# Mutating a minibinder against MraZ

The target was the transcriptional regulator MraZ from Desulfocurvibacter africanus.

Target sequence: MFRGRSLRNIDAKGRLMIPPEFRDQVIAAAPEGKLVLTNYDEAISCYPLSAWEEIELKLSQLKNPPLKVRTFLRFFLGGAQEVTLDSQGRILVPPTLREYAGLDKELYLVGMGVKFEIWDKSRHDEQILSQVHEDCSEAIAATGIEVSL

Starting binder sequence: GKAELDRQIDAVNAAQDRVDTRIFGLNRDIWELKAEGPTASNKRKIAADRRRIAGLERIMRRLVPIQRRLYDLAAQ

Co-folded model of the target and the binder:
Amino acid sequence: MFRGRSLRNIDAKGRLMIPPEFRDQVIAAAPEGKLVLTNYDEAISCYPLSAWEEIELKLSQLKNPPLKVRTFLRFFLGGAQEVTLDSQGRILVPPTLREYAGLDKELYLVGMGVKFEIWDKSRHDEQILSQVHEDCSEAIAATGIEVSL
Amino acid sequence: GKAELDRQIDAVNAAQDRVDTRIFGLNRDIWELKAEGPTASNKRKIAADRRRIAGLERIMRRLVPIQRRLYDLAAQ
């Protein structure tokens, strides 16, 4: 379970130190330290290999999906790249994903349950923090889930 | 030199890891206290943990520019 937010830098080669708690969660789900990274929501979604394989299996069960869904699958599955934690707890973020997410220098790593996300800090502040005050209670209740926020 | 720069990078990376480890531990403590229920004692402990997290976040905001400068020097 990935929780919390961590501020980090990416180096000139595209290497990123994964926070200790996130490294522990990756190893717990994928003992070889393998992650799958892909483009999603203007950021990078990062799944331990086992969590990715569950998603990949479910998506493979779609029969004759319409063009819009096929376009998404080409983007989401086609953009997926496997990376491995090195001995120092770093990953190398692939150049195509860095370009998609607009990664510059400062990044947020954001825990999202079974995955974490890598955001360019400026993009995160513009797209996430600017909208955090909107009341989502009605939208959440429409899914049939009641929570006290 | 290069060896000194590498040592400084290792030191700042380790400092960030220590800060994040403490923040994650405090957030876990808060989550556990909330699961126990909203007693006055638990609310006070949660408030103390949140103040400590805020201080650690300020430390991280100071470490990040230092790390950036070291990374820039290493890339030359």

All structures and outcomes here were computed predictions, and none came from an experiment.

## Polar contacts on both helices

The likely effect of mutating asparagine 13 to serine, aspartate 20 to threonine and arginine 68 to leucine was much weaker binding. In helix 1, Asn13 had rested on target Met17, and Asp20 had bonded to target Ser6 and Arg8. In helix 2, Arg68 had hydrogen-bonded to target Asn9 and nearby backbone. The mutant could not be placed reliably, perhaps for want of these polar links. The starting design remained the template, the best design so far and the basis for the next mutant.

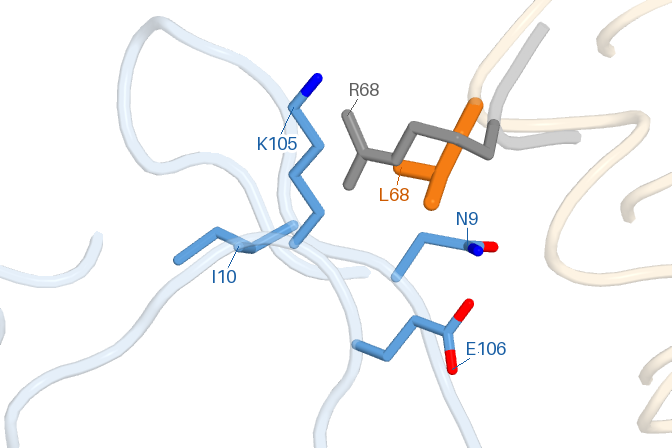
Arginine 68 to leucine near target Asn9 and Lys105, with the old side chain gray, the new one orange and target residues blue. In every panel, a dashed line is a polar contact in that particular model; only those that persist from model to model count as bonds in the text.

Relative to the template, glutamine 16 to leucine, arginine 28 to tyrosine and methionine 60 to histidine were predicted to strongly disfavor complex formation. The original residues had lain against target Arg8, paired with target Glu21 and touched target Leu7, respectively. No dependable complex emerged to show which mutation mattered, and none was kept.

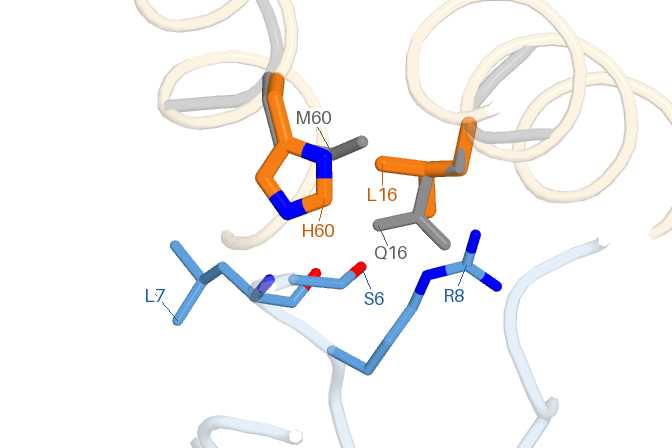
Methionine 60 to histidine and glutamine 16 to leucine, overlaid on the earlier pose beside target Ser6, Leu7 and Arg8.

The expected effect on affinity of asparagine 13 to aspartate, aspartate 17 to asparagine and tyrosine 71 to phenylalanine was beneficial. Asp13 stayed on target Met17 and gained a salt bridge to target Arg90, as did binder Asp10, one helical turn away. Asn17 replaced salt bridges to target Arg8 and Arg23 with a hydrogen bond to Arg8, and binder Arg28 lost its bridge. Phe71 kept the tyrosine's contacts. Two acids around one arginine plausibly helped, although the three mutations arrived together. This mutant became the template.

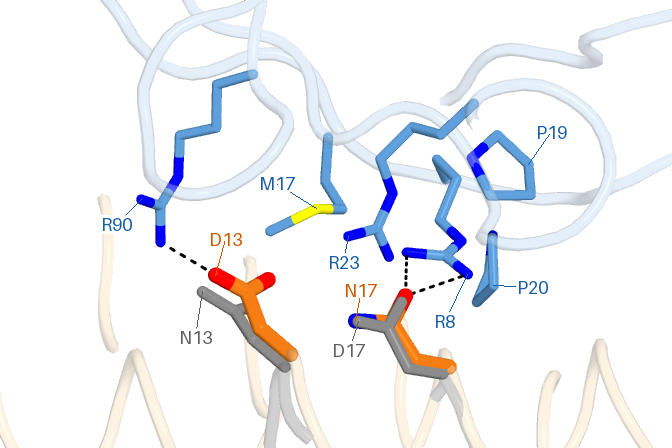
Aspartate 17 to asparagine and asparagine 13 to aspartate, with target Arg8, Met17, Arg23 and Arg90.

## The rim and beyond

Alanine 40 to arginine was modelled as a probable wash. Neither side chain at this helix 2 position made lasting contact with the target, so the added charge presumably had no partner. The template kept alanine.

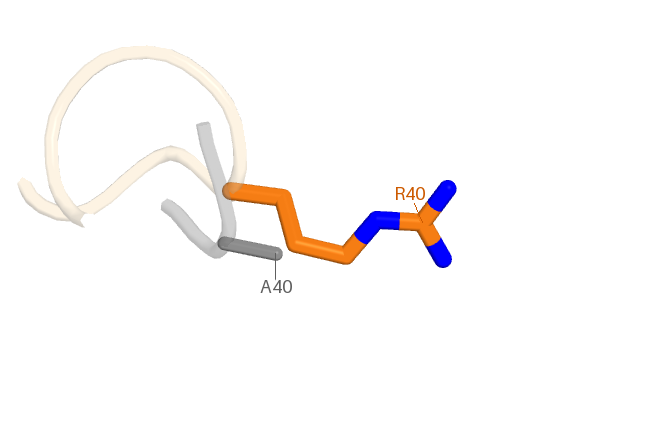
Alanine 40 to arginine, with no target residue near enough to draw.

With tryptophan 31 to arginine, predicted binding became neither stronger nor weaker. The helix 1 tryptophan had only grazed target Arg3, whereas the arginine lay against it. Repulsion between the two positive charges may have offset the closer packing, and the template was unchanged.

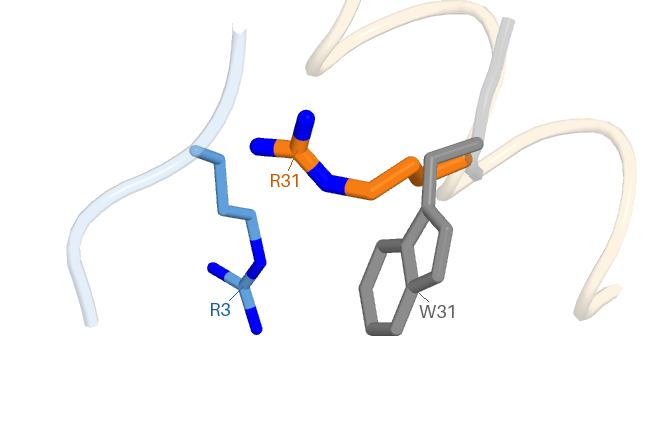
Tryptophan 31 to arginine beside target Arg3.

Arginine 28 to serine with aspartate 72 to alanine seemed, in the model, to greatly disfavor complex formation. Arg28 had no persistent partner in the template, and Asp72 only brushed target Lys105, yet the mutant found no convincing binding position. Such sparse contacts did not explain the loss. Both mutations were dropped.

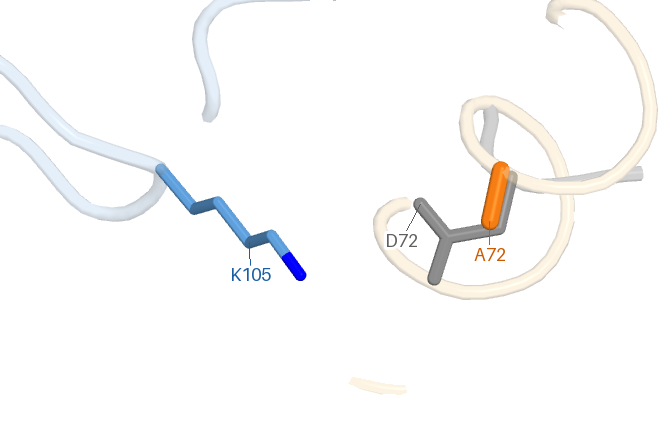
Aspartate 72 to alanine beside target Lys105.

## The aromatic residues and their polar neighbors

The computed effect on affinity of aspartate 20 to glutamine, phenylalanine 24 to histidine and phenylalanine 71 to tyrosine was detrimental. Neutral Gln20 touched target Pro20 but lacked the aspartate's bonds to target Ser6 and Arg8. Phe24 had covered target Pro19, Glu21 and Phe22, while His24 met target Pro20 and Glu21 and hydrogen-bonded to target Asp24. Tyr71 kept the same partners. The binder shifted, and new salt bridges to target Lys13 and Arg15 apparently did not make up for its lost hold on Arg8. The template stood.

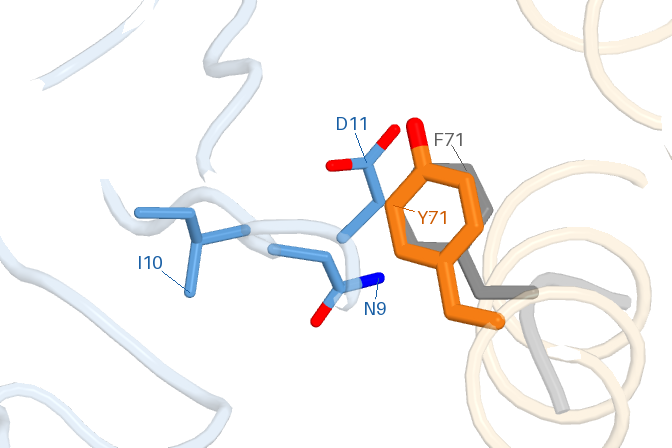
Phenylalanine 71 to tyrosine, with target Asn9, Ile10 and Asp11.

Phenylalanine 71 to tyrosine alone was predicted to be an impairment. Either ring lay on target Asn9, Ile10 and Asp11, but with tyrosine the binder shifted, and its Gln16 and Asn17 left target Arg8. The extra hydroxyl may have been awkward to accommodate, though the local contacts did not show why. Phe71 was retained, and this reversal suggested that it had contributed to the earlier gain.

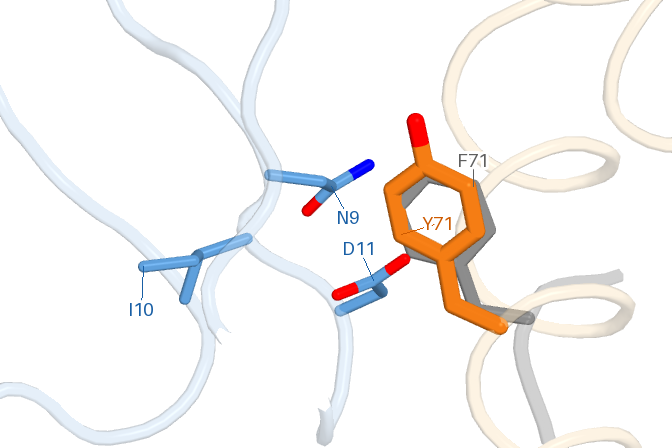
The single mutation phenylalanine 71 to tyrosine against target Asn9, Ile10 and Asp11.

Aspartate 10 to serine, aspartate 13 to glycine and asparagine 17 to glutamate were expected to make binding much weaker. They removed both acids paired with target Arg90 and replaced the amide bonded to target Arg8. Glycine also tends to destabilize helices. Any of these could have explained the lack of a credible complex, and the mutant was set aside.

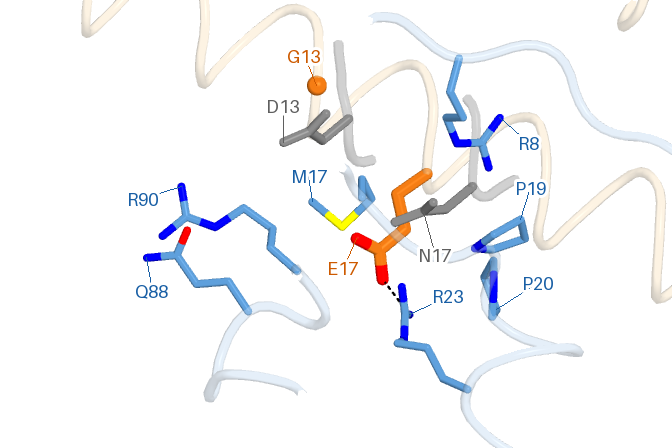
Asparagine 17 to glutamate and aspartate 13 to glycine, with target Arg8, Met17, Pro20 and Arg90.

Compared with the template, phenylalanine 24 to asparagine with arginine 68 to histidine was computed to strongly disfavor the complex. A small amide replaced the ring on target Pro19, Glu21 and Phe22. A shorter, mostly neutral histidine replaced the arginine that by now bridged to target Glu106. Both helices may therefore have lost support, but the mutant's placement was too uncertain to tell. It was discarded.

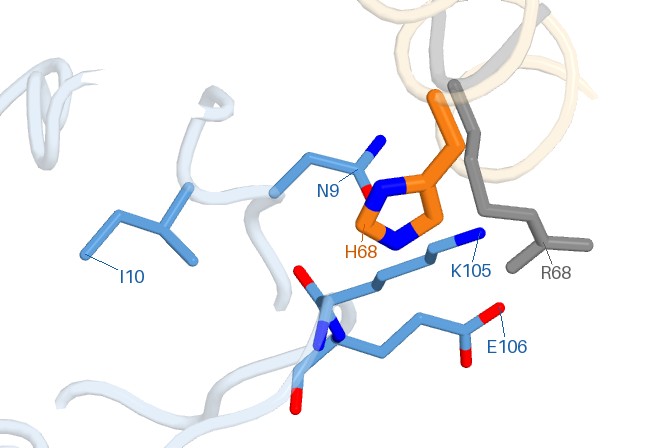
Arginine 68 to histidine, overlaid on the earlier pose near target Lys105 and Glu106.

For predicted affinity, aspartate 20 to asparagine with arginine 68 to threonine was detrimental. Asn20, similar in size but uncharged, left target Ser6 and Arg8 for target Met17 and Pro20. Thr68 hydrogen-bonded to target Asn9 and Glu106 in place of the salt bridge. The binder moved, and its Asp10 parted from target Arg90. The new contacts seemed a poor exchange for the charge pairs, and the template stayed.

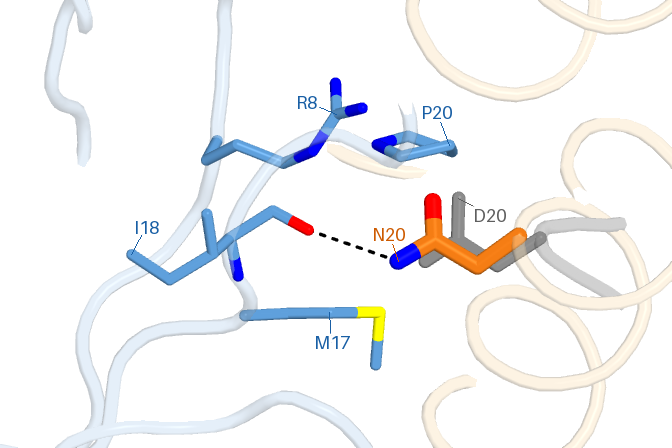
Aspartate 20 to asparagine near target Arg8, Met17 and Pro20, with the old binder overlaid on the new pose.

## Along the target strand from Ser6 to Asn9

Methionine 60 to lysine was modelled as a severe impairment. This helix 2 methionine only lightly touched target Leu7, yet lysine left the binder without a well-defined placement. A charge beside a hydrophobic side chain may have been costly, although so light a contact hardly accounted for the size of the effect. Met60 was kept.

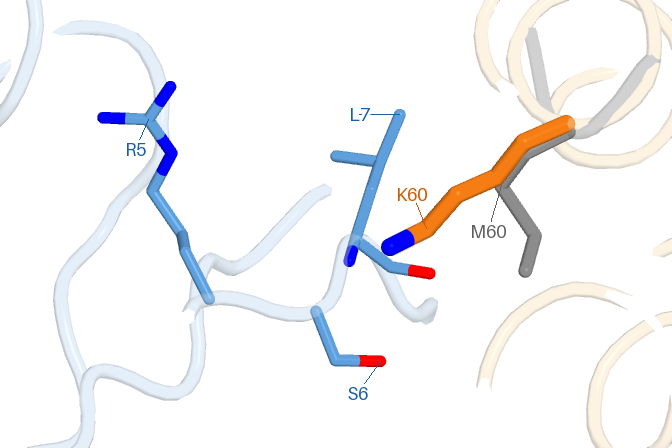
Methionine 60 to lysine, overlaid on the earlier pose beside target Arg5, Ser6 and Leu7.

The predicted result of aspartate 13 to tyrosine and asparagine 17 to methionine was far weaker binding. Tyrosine could not supply the salt bridge to target Arg90, and methionine was a poor substitute for an amide bonded to target Arg8. Larger, less polar side chains probably suited these arginines badly. No trustworthy complex was obtained, and neither mutation was kept.

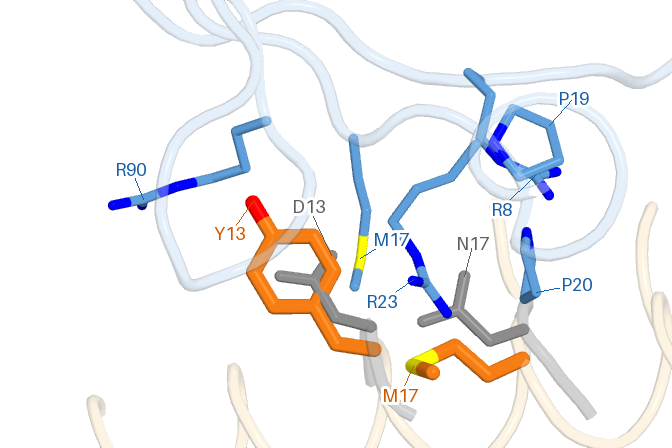
Asparagine 17 to methionine and aspartate 13 to tyrosine, with target Arg8, Met17 and Arg90.

Asparagine 17 to aspartate, aspartate 20 to arginine and arginine 28 to leucine appeared, by computation, to heavily disfavor complex formation. Aspartate at 17 had been tolerated in the starting design, and Arg28 had no stable partner. Reversing the charge that faced target Arg8 made position 20 a natural suspect, though every mutant that replaced Arg28 had also fared badly. The binding geometry was unresolved, and the template remained.

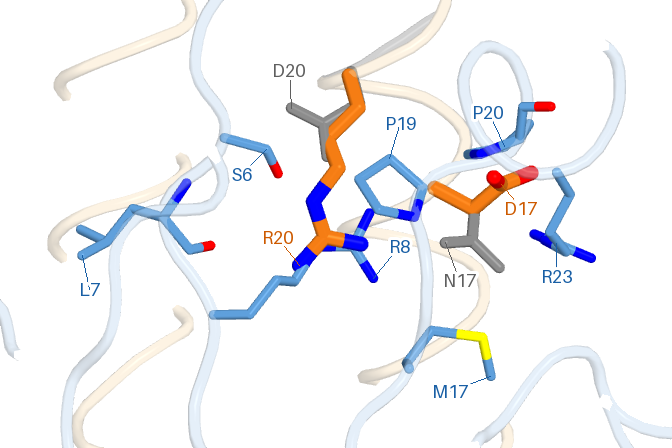
Aspartate 20 to arginine and asparagine 17 to aspartate, overlaid on the earlier pose near target Ser6, Arg8 and Arg23.

Phenylalanine 71 to proline was a large predicted impairment. It removed the ring lying across target Asn9, Ile10 and Asp11, and proline, which lacks a backbone amide hydrogen, may also have distorted helix 2. The mutant settled into no clear position and was dropped.

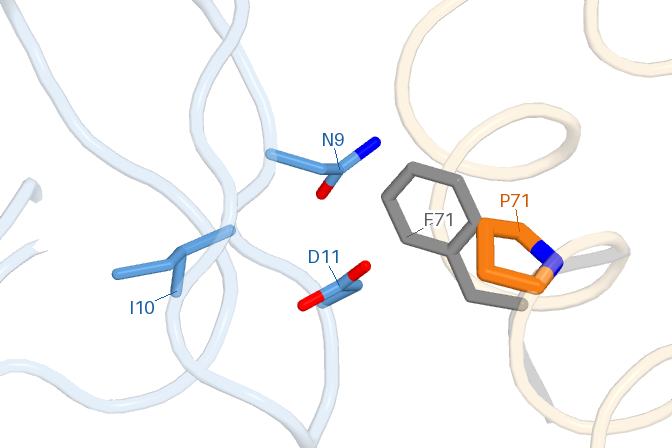
Phenylalanine 71 to proline, with target Asn9, Ile10 and Asp11.

The expected effect of glutamine 67 to methionine on affinity was beneficial. In helix 2, Gln67 had hydrogen-bonded to target Asn9. Met67 packed against that residue instead, while binder Gln16 gained a hydrogen bond to it. A flexible nonpolar side chain may thus have improved the fit without leaving Asn9 short of a polar partner. This mutant became the template.

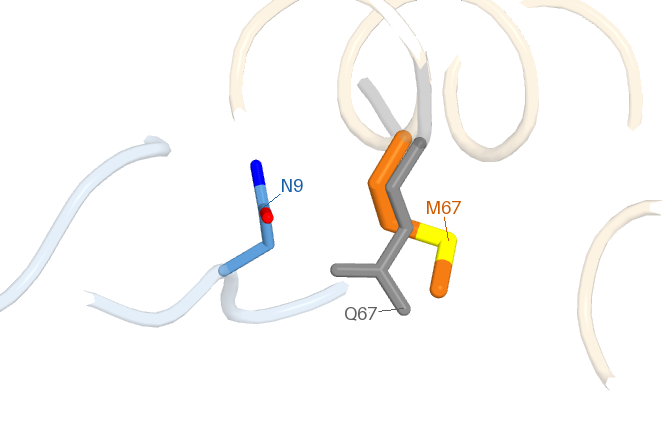
Glutamine 67 to methionine beside target Asn9.

## The rim and the helix 2 backbone

Tryptophan 31 to arginine with proline 65 to alanine was predicted to make binding stronger. Arg31 sat near the like-charged target Arg3, which tryptophan had only skimmed. Neither residue at 65 held a target contact, but neighboring binder Val64 gained packing on target Asn9. Alanine may have allowed a more regular helix, an inference consistent with Arg31 having been neutral on an earlier template, but Ala65 was never tried alone. Both mutations were carried forward.

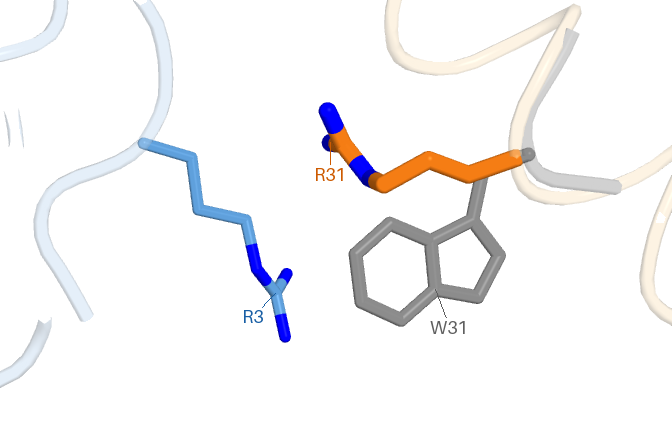
Tryptophan 31 to arginine, with target Arg3.

## The interface as a whole

That mutant was the best design overall, with predicted binding far better than at the start. It carried the new residues Asp13, Asn17, Arg31, Ala65, Met67 and Phe71.

Final binder sequence: GKAELDRQIDAVDAAQNRVDTRIFGLNRDIRELKAEGPTASNKRKIAADRRRIAGLERIMRRLVAIMRRLFDLAAQ

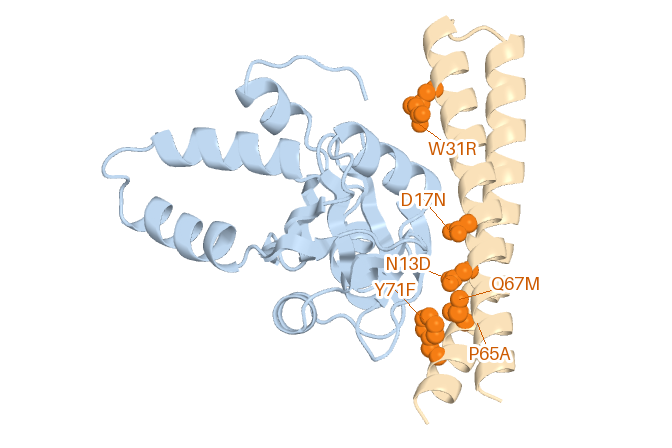
The final complex, with the target pale blue, the binder pale orange and side chains that differ from the start as orange spheres.

On helix 1, the predictions favored acids and amides facing the target's arginines: Asp10 and Asp13 at Arg90, and Gln16, Asn17 and Asp20 around Arg8. They also retained an aromatic Phe24 against target Glu21. These preferences came from combined mutations, so each residue's share remained uncertain.

On helix 2, they favored nonpolar Val64, Met67 and Phe71 around target Asn9, flanked by salt bridges from Arg68 to target Glu106 and from Asp72 to target Lys105. Single mutations argued against lysine at 60 and against tyrosine or proline at 71. Less directly, the predictions favored avoiding proline at 65, keeping Arg28, and preserving the binder's charge pairs with the target, including that of Asp20.